# A nanobody interface on a DUF4352 domain-containing protein

The starting design is a 118-residue nanobody that sets all three CDR loops against a DUF4352 domain-containing protein from Lentzea, shown here as what may be a single domain. All structures and binding outcomes below are computed, not measured.

Target sequence: MGYSAEVTLNSVTTATKGGPPIDIKPESGTFVILEITYVGKKGKYPVNPMYWHLITPDGKDIDQIKGNAMLASPADDLEAGDVEAGKTLKGRVALDAKLDPGTKIVVTDVLDKPIGEWVL

Starting nanobody: EVQLQASGGGLVQPGGSLRLSCAASGILTGLIEMSWYRQAPGKQREVVATILSDGRTAYQDSVEGRFTISRDMAKNTVYLQMNSLKPEDTAVYFCNAFIKRVLYELYWGQGTQVTVSS

The two are predicted to dock like this:
């Protein structure tokens, strides 16, 4: 492909409510907050918070459309767009899910192909 | 609200061609991407091709070189030109649209059947 980037999951934290002004509560009881870094290497690399998935230990796939995740309003939330070569993009993704042992975080490309995987 | 109408499926022989259409009604401001998926009986739905709002395209390896995704901005329609069809391309084909407005929105069209058989 005409683009590439390095993707890092810097940290995973939890919250029991979203940020202001709504302070929305997660439907699952927990927001899982992903801290993410993209470093652009070639071309314009597509970035989308919907490429980030939480896979529960029993195999459920949770993305930002589920629950109240899109209303969680984390600081510096990741927005859809691109990271260009030589640029760094940092952001957060909130997912409405419980964080249990054996949970995986998966990021995909535009074809829903896994390009990164972290077992928590 | 956006509605997607997929059409153009049918029965063709191996080596034949079909062109699928996904007509969108409604406002597409904030469009991020549109994709074609397919689902064969007993299999999981898989992405076939994606077109980003700026025209960049990507294809699943099994269809690259045979299928072409394109978009007619004036008609709000996304196409999948399917050439050199094989029996393994037999599936129900679906389109979707991913849009950022205030929130992210995901819309699916109903499927259209493609059958490749002698």
């Amino acid at each position: 492909m005409g683009y590439s980037a390095e993707v890092t999951l810097n940290s995973v934290t939890t919250a029991t409510k979203g940020g202001p002004p709504i302070d929305i509560k997660p439907e699952s009881g927990t927001f899982v907050i992903l801290e993410i870094t993209y470093v652009g290497k070639k071309g314009k690399y597509p970035v989308n918070p919907m490429y980030w998935h939480l896979i529960t230990p029993d195999g459920k796939d949770i993305d930002q459309i589920k629950g109240n995740a899109m209303l969680a309003s984390p600081a510096d939330d990741l927005e859809a767009g691109d990271v260009e070569a030589g640029k760094t993009l940092k952001g957060r993704v909130a997912l409405d899910a419980k964080l249990d042992p054996g949970t995986k975080i998966v990021v995909t490309d535009v074809l829903d192909k896994p390009i990164g995987e972290w077992v928590l | 609200e956006v509605q997607l109408q997929a059409s153009g499926g049918g029965l063709v022989q191996p080596g034949g061609s079909l062109r699928l259409s996904c007509a969108a009604s409604g406002i597409l401001t904030g469009l991020i991407e549109m994709s074609w998926y397919r689902q064969a009986p007993g299999k999981q739905r898989e992405v076939v091709a994606t077109i980003l709002s700026d025209g960049r395209t990507a294809y699943q390896d099994s269809v690259e070189g045979r299928f072409t995704i394109s978009r007619d901005m004036a008609k709000n329609t996304v196409y999948l030109q399917m050439n050199s069809l094989k029996p393994e391309d037999t599936a129900v084909y679906f389109c979707n649209a991913f849009i950022k407005r205030v929130l992210y929105e995901l819309y699916w069209g109903q499927g259209t059947q493609v059958t490749v058989s002698s």

Numbering runs sequentially along each chain, without an antibody scheme. CDR1 meets target Y51 and A80. CDR2 stretches from target K44, P46 and D82 to V110 and L111, while CDR3 covers the largely nonpolar surface around target P49, M50, I65, M70 and L71. Every mutation is in the binder, and each candidate is built on the running best and compared with it.

## Contacts across the three loops

The first candidate carries I32->L, at a CDR1 residue resting against target A80. With this mutation, the predicted interaction is undisturbed. Leucine makes the same contact, suggesting that either branching pattern suits it. I32 stays.

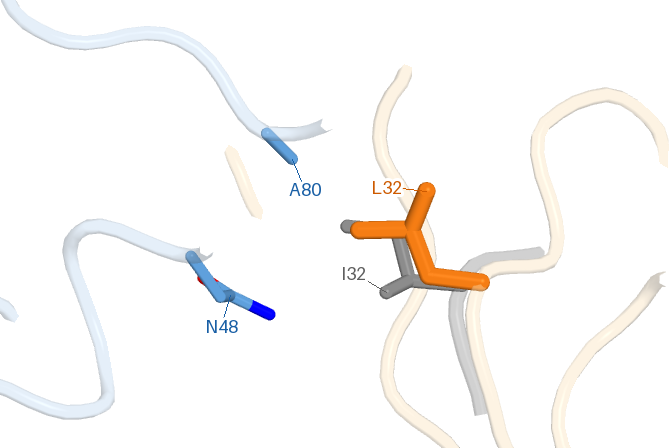
I32->L near target N48 and A80, with the old side chain gray, the new one orange and target residues blue. Here and below, any dashes link polar atoms that lie close in one sampled model; the text goes by what most predictions agree on, which may be fewer bonds.

The next combines R56->E and L103->M. In CDR2, R56 forms a salt bridge with target D82, lies along K44 and hydrogen-bonds to its backbone; in CDR3, L103 contacts target M70 and L71. The result is likely a far poorer binder than the running best. No reliable binding arrangement emerges. Glutamate may be repelled by D82, but the two effects cannot be separated, and both mutations are dropped.

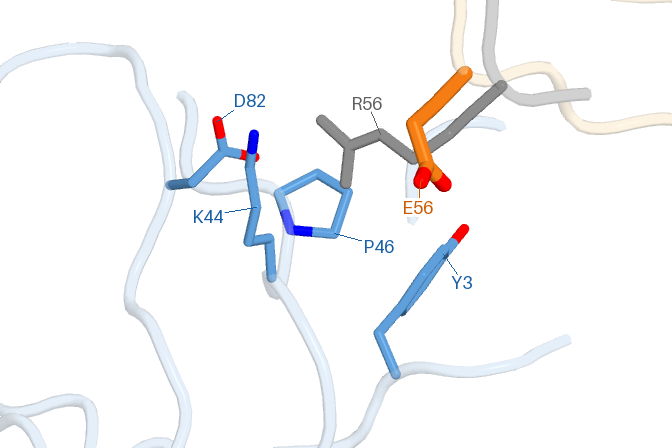
R56->E with target Y3, K44, P46 and D82.

F98->L and Y104->W both alter CDR3. F98 touches target N48 and M50, while Y104 contacts P49, M70 and A80 and hydrogen-bonds to the A80 backbone. Computed scoring places the pair above the running best. L98 keeps only M50. W104 leaves A80, as does binder I32, but spreads over target N48, P49, M50, I65 and M70 and hydrogen-bonds to Q64. The larger indole may cover this patch better, perhaps in room freed by leucine. Both are carried forward, with neither credited alone.

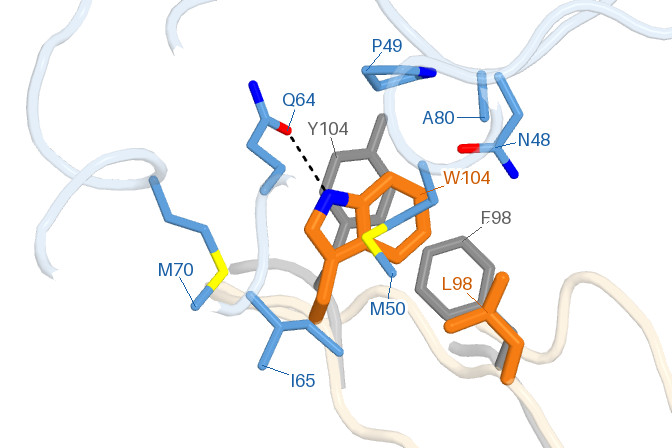
Y104->W and F98->L among target N48, P49, M50, Q64, I65, M70 and A80.

L106->V shortens a CDR3 side chain that leans on target I65. Here the model expects binding to hold. Valine still reaches I65, so the extra carbon seems dispensable. The running best keeps L106.

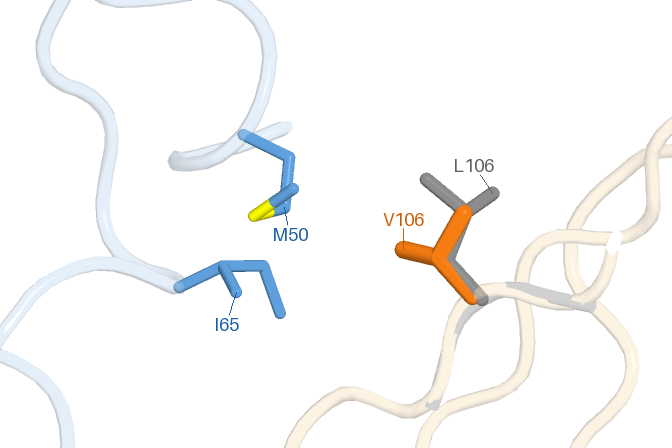
L106->V beside target M50 and I65.

E33->I replaces the CDR1 carboxylate that hydrogen-bonds to target Y51. Due to this mutation, the modelled interaction is severely undermined. Isoleucine only grazes N48 and Y51. Binder L52 gains target V110 and W104 gains A80, but W104 loses P49, I65 and its bond to Q64. Isoleucine cannot accept a hydrogen bond, and that loss may unsettle the neighbouring loop. E33 is retained.

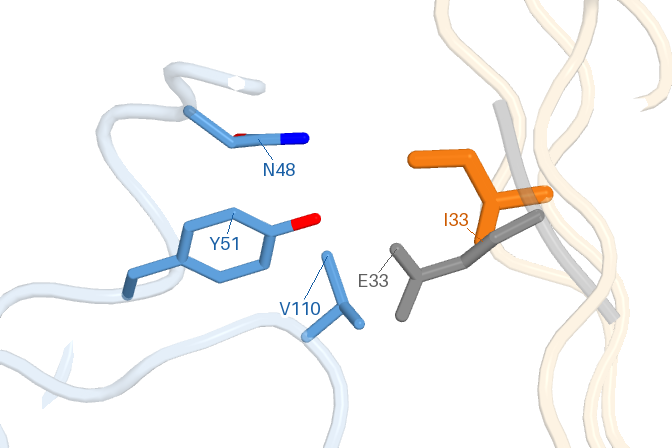
E33->I with target N48, Y51 and V110.

## The CDR2 edge

T57->A changes a CDR2 residue with no consistent target contact. This gives what is likely a better binder than the running best. Alanine merely brushes target M1, so the contacts do not explain the gain. A57 is carried forward.

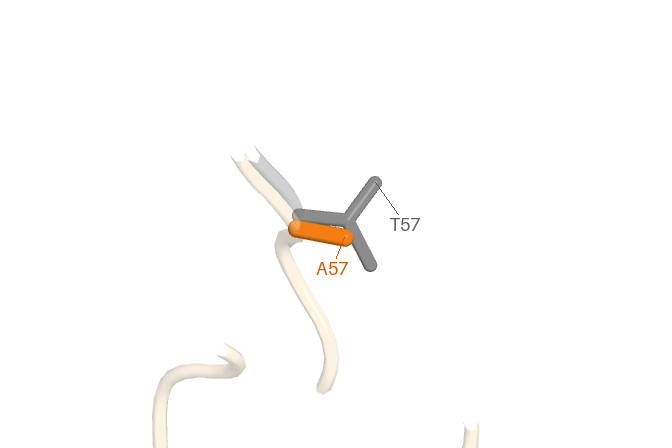
T57->A, with no target residue close enough to be drawn.

Y59->L alters a CDR2 residue in marginal contact with target L111. Scoring of the modelled complex puts it above the running best. Leucine is equally marginal, but binder D61, in the framework, now forms a salt bridge with target K113. The smaller side chain may let these charges approach. L59 is adopted.

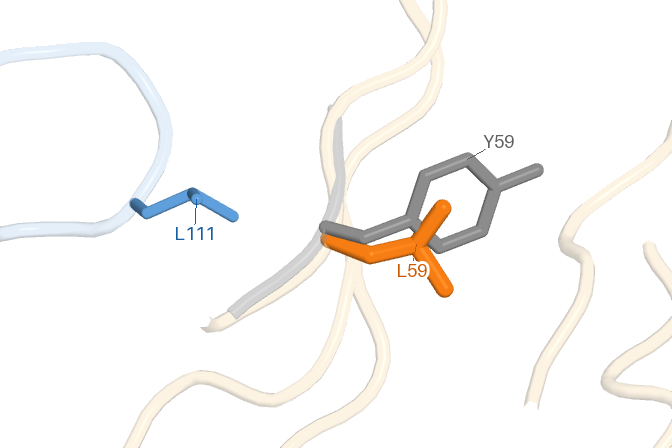
Y59->L near target L111.

## The CDR2 and CDR3 surfaces

L52->M and L103->P change two leucines, the first against target P46 and the second against M70 and L71. For this pair, the model expects binding to fall sharply. M52 retains P46, whereas P103 loses L71 and scarcely reaches M70. The bridge from binder D61 to target K113 disappears, as does the contact of W104 with N48. Proline may be too short or too rigid here, though methionine could contribute. Neither is kept.

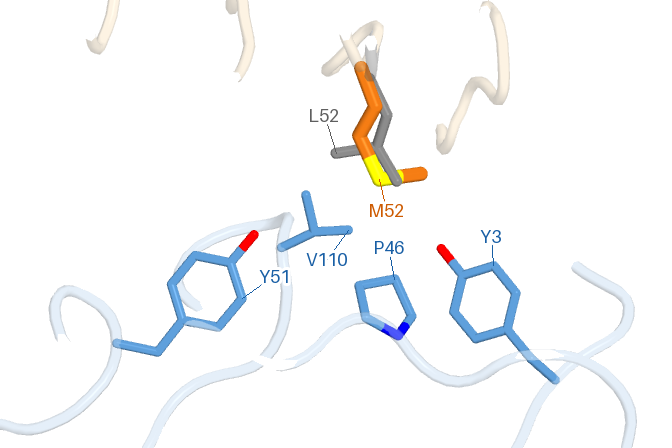
L52->M with target Y3, P46, Y51 and V110.

L59->Y and W104->Y restore two starting residues. L59 lies just within reach of target L111, and W104 spans the patch around P49, M50, I65 and M70. Due to these mutations, the predicted interaction is undermined. Y59 still skims L111, but the D61 bridge is gone. Y104 bonds to the A80 backbone again and binder I32 regains A80, while the contacts of position 104 with N48, Q64 and I65 are lost. Either set of losses could explain the decline. L59 and W104 remain.

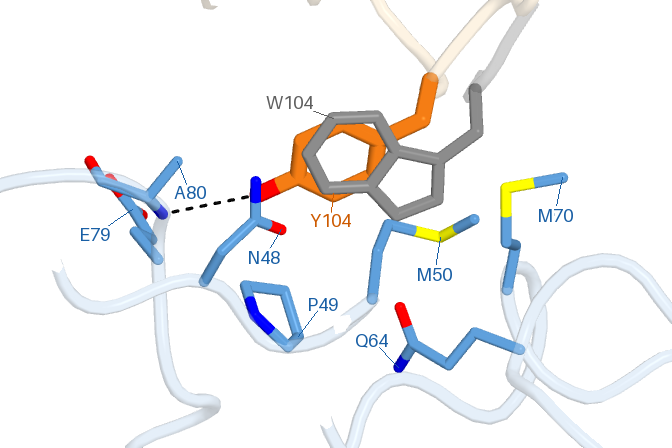
W104->Y among target N48, P49, M50, Q64, M70, E79 and A80.

T50->I and A58->S are both in CDR2. T50 touches target V110 and hydrogen-bonds to its backbone, and A58 sits against L111. Together they likely make a much poorer binder than the running best. I50 contacts V110 and L111 without the hydrogen bond; S58 keeps L111 and bonds to target Y3. The D61 bridge is lost. The added contacts apparently fail to repay the lost polar ones, though blame cannot be divided. Both are discarded.

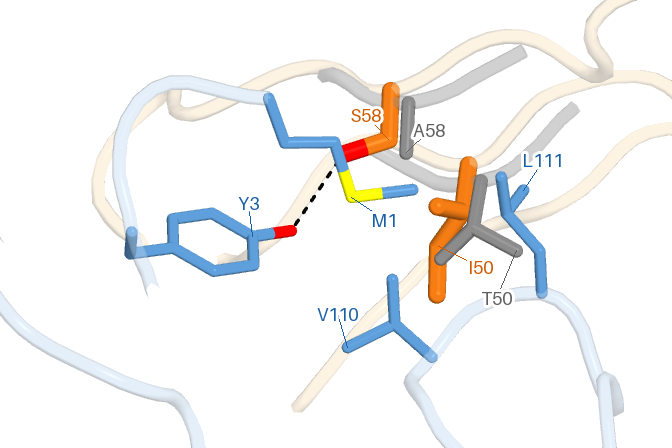
A58->S and T50->I with target M1, Y3, V110 and L111.

R56->N replaces the arginine that pairs with target D82 and bonds to the K44 backbone, close to the positive charge of K44. Computed scoring places it far below the running best. Asparagine makes only a glancing contact with K44. It probably lacks both the reach and the charge to link the two target residues. R56 stays.

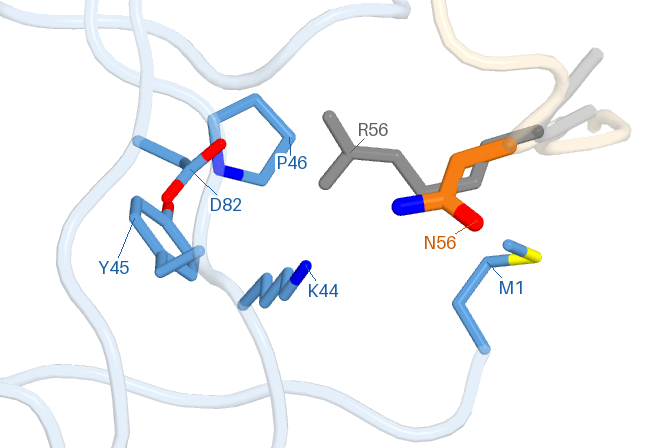
R56->N with target M1, K44, Y45, P46 and D82.

W104->E substitutes a carboxylate for the indole that covers five target residues and bonds to Q64. The model expects binding to fall. Glutamate offers only a hydrogen bond to target N48. Binder R56 gains target Y3, and binder D54 is no longer near the like charge of target D82, but these changes seem not to offset the lost nonpolar coverage. W104 is retained.

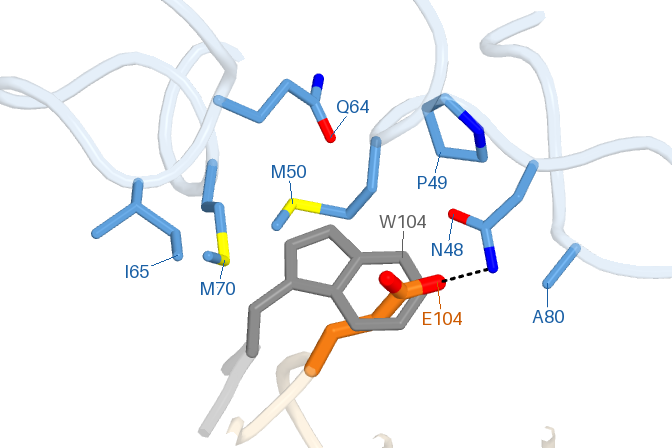
W104->E among target N48, P49, M50, Q64, I65, M70 and A80.

## Around target I65, V110, Y51 and K44

L106->P changes a leucine that, in the running best, only skims target I65. With proline, the modelled interaction is undisturbed. Its ring settles against I65, and as with valine, the position appears tolerant of smaller nonpolar residues. L106 remains.

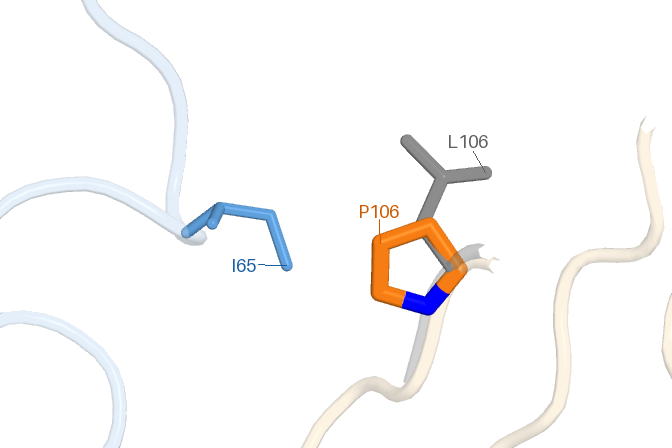
L106->P beside target I65.

T50->P removes the hydroxyl from the residue bonded to the target V110 backbone. The candidate is likely a poorer binder than the running best. Like isoleucine, proline contacts V110 and L111 but forms no hydrogen bond. That shared loss suggests the hydroxyl matters more than extra packing, although proline may also strain the backbone. T50 is kept.

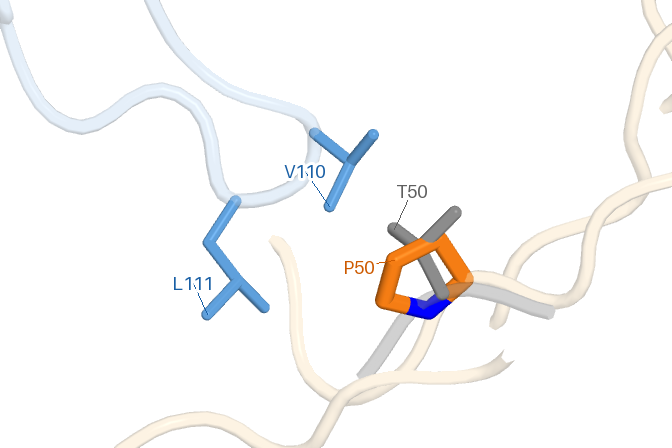
T50->P with target V110 and L111.

E33->D shortens the side chain bonded to target Y51 while preserving its charge. Scoring of the prediction sets it below the running best. Aspartate hardly reaches N48 or Y51, and binder T50 loses its packing against target V110. Charge alone seems insufficient: as with isoleucine, the hydrogen bond is missing. E33 stays.

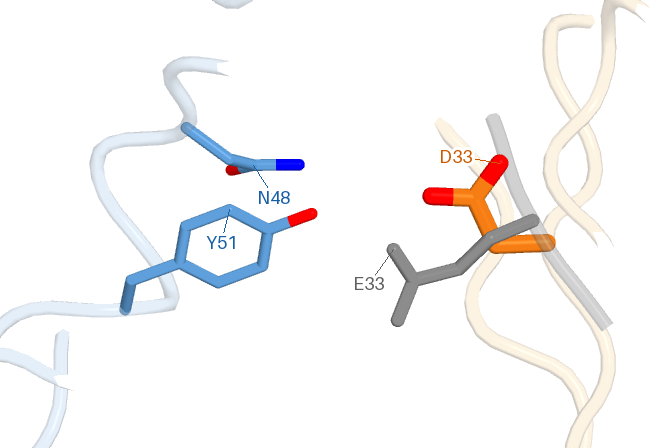
E33->D with target N48 and Y51.

R56->L and A57->L replace the arginine linking target K44 and D82 and the alanine that brushes M1. For these mutations, the model expects binding to fall. L56 lies against target Y3 and P46, and L57 grazes Y3. Binder K100 gains target M70 and W104 packs against Q64, but the salt bridges to D82 and K113 are both absent. Nonpolar contact probably compensates incompletely, though neither mutation is isolated. Both are dropped.

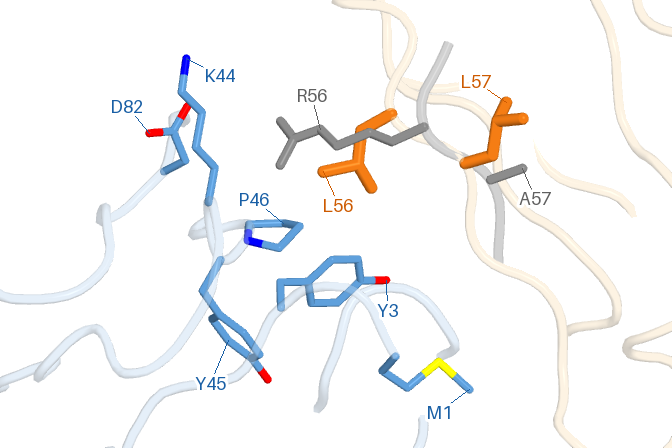
R56->L and A57->L with target M1, Y3, K44, Y45, P46 and D82.

## The resulting interface

The best design overall carries T57->A, Y59->L, F98->L and Y104->W. It is predicted to bind far better than the start, with a confidently modelled interface.

Final nanobody: EVQLQASGGGLVQPGGSLRLSCAASGILTGLIEMSWYRQAPGKQREVVATILSDGRAALQDSVEGRFTISRDMAKNTVYLQMNSLKPEDTAVYFCNALIKRVLWELYWGQGTQVTVSS

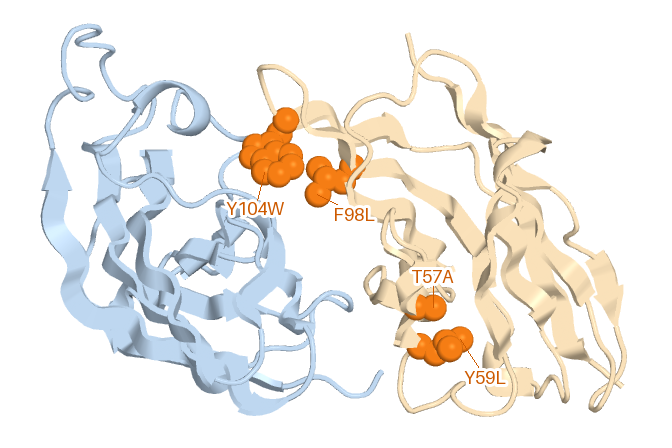
The final complex, with the target pale blue, the binder pale orange and side chains that differ from the start as orange spheres.

The predictions favor broad nonpolar coverage by CDR3, supported by precisely placed polar groups. Binder W104, alongside L98, covers the target's P49, M50, I65 and M70 patch and bonds to Q64. Leucines at 103 and 52 meet target M70 and L71, and P46, respectively, although their replacements appear only in pairs. Three binder positions call for specific chemistry: glutamate at 33, long enough to reach target Y51; a threonine hydroxyl at 50 for the V110 backbone; and arginine at 56 for D82 and the K44 backbone.

At the edge, the predictions prefer alanine at 57 and leucine at 59, the latter accompanied by the bridge from binder D61 to target K113. Positions 32 and 106 tolerate the nonpolar alternatives tried. The changes to avoid are shortening E33 or R56, trading the polar contacts at 33, 50 or 56 for nonpolar side chains, and placing a carboxylate at 104.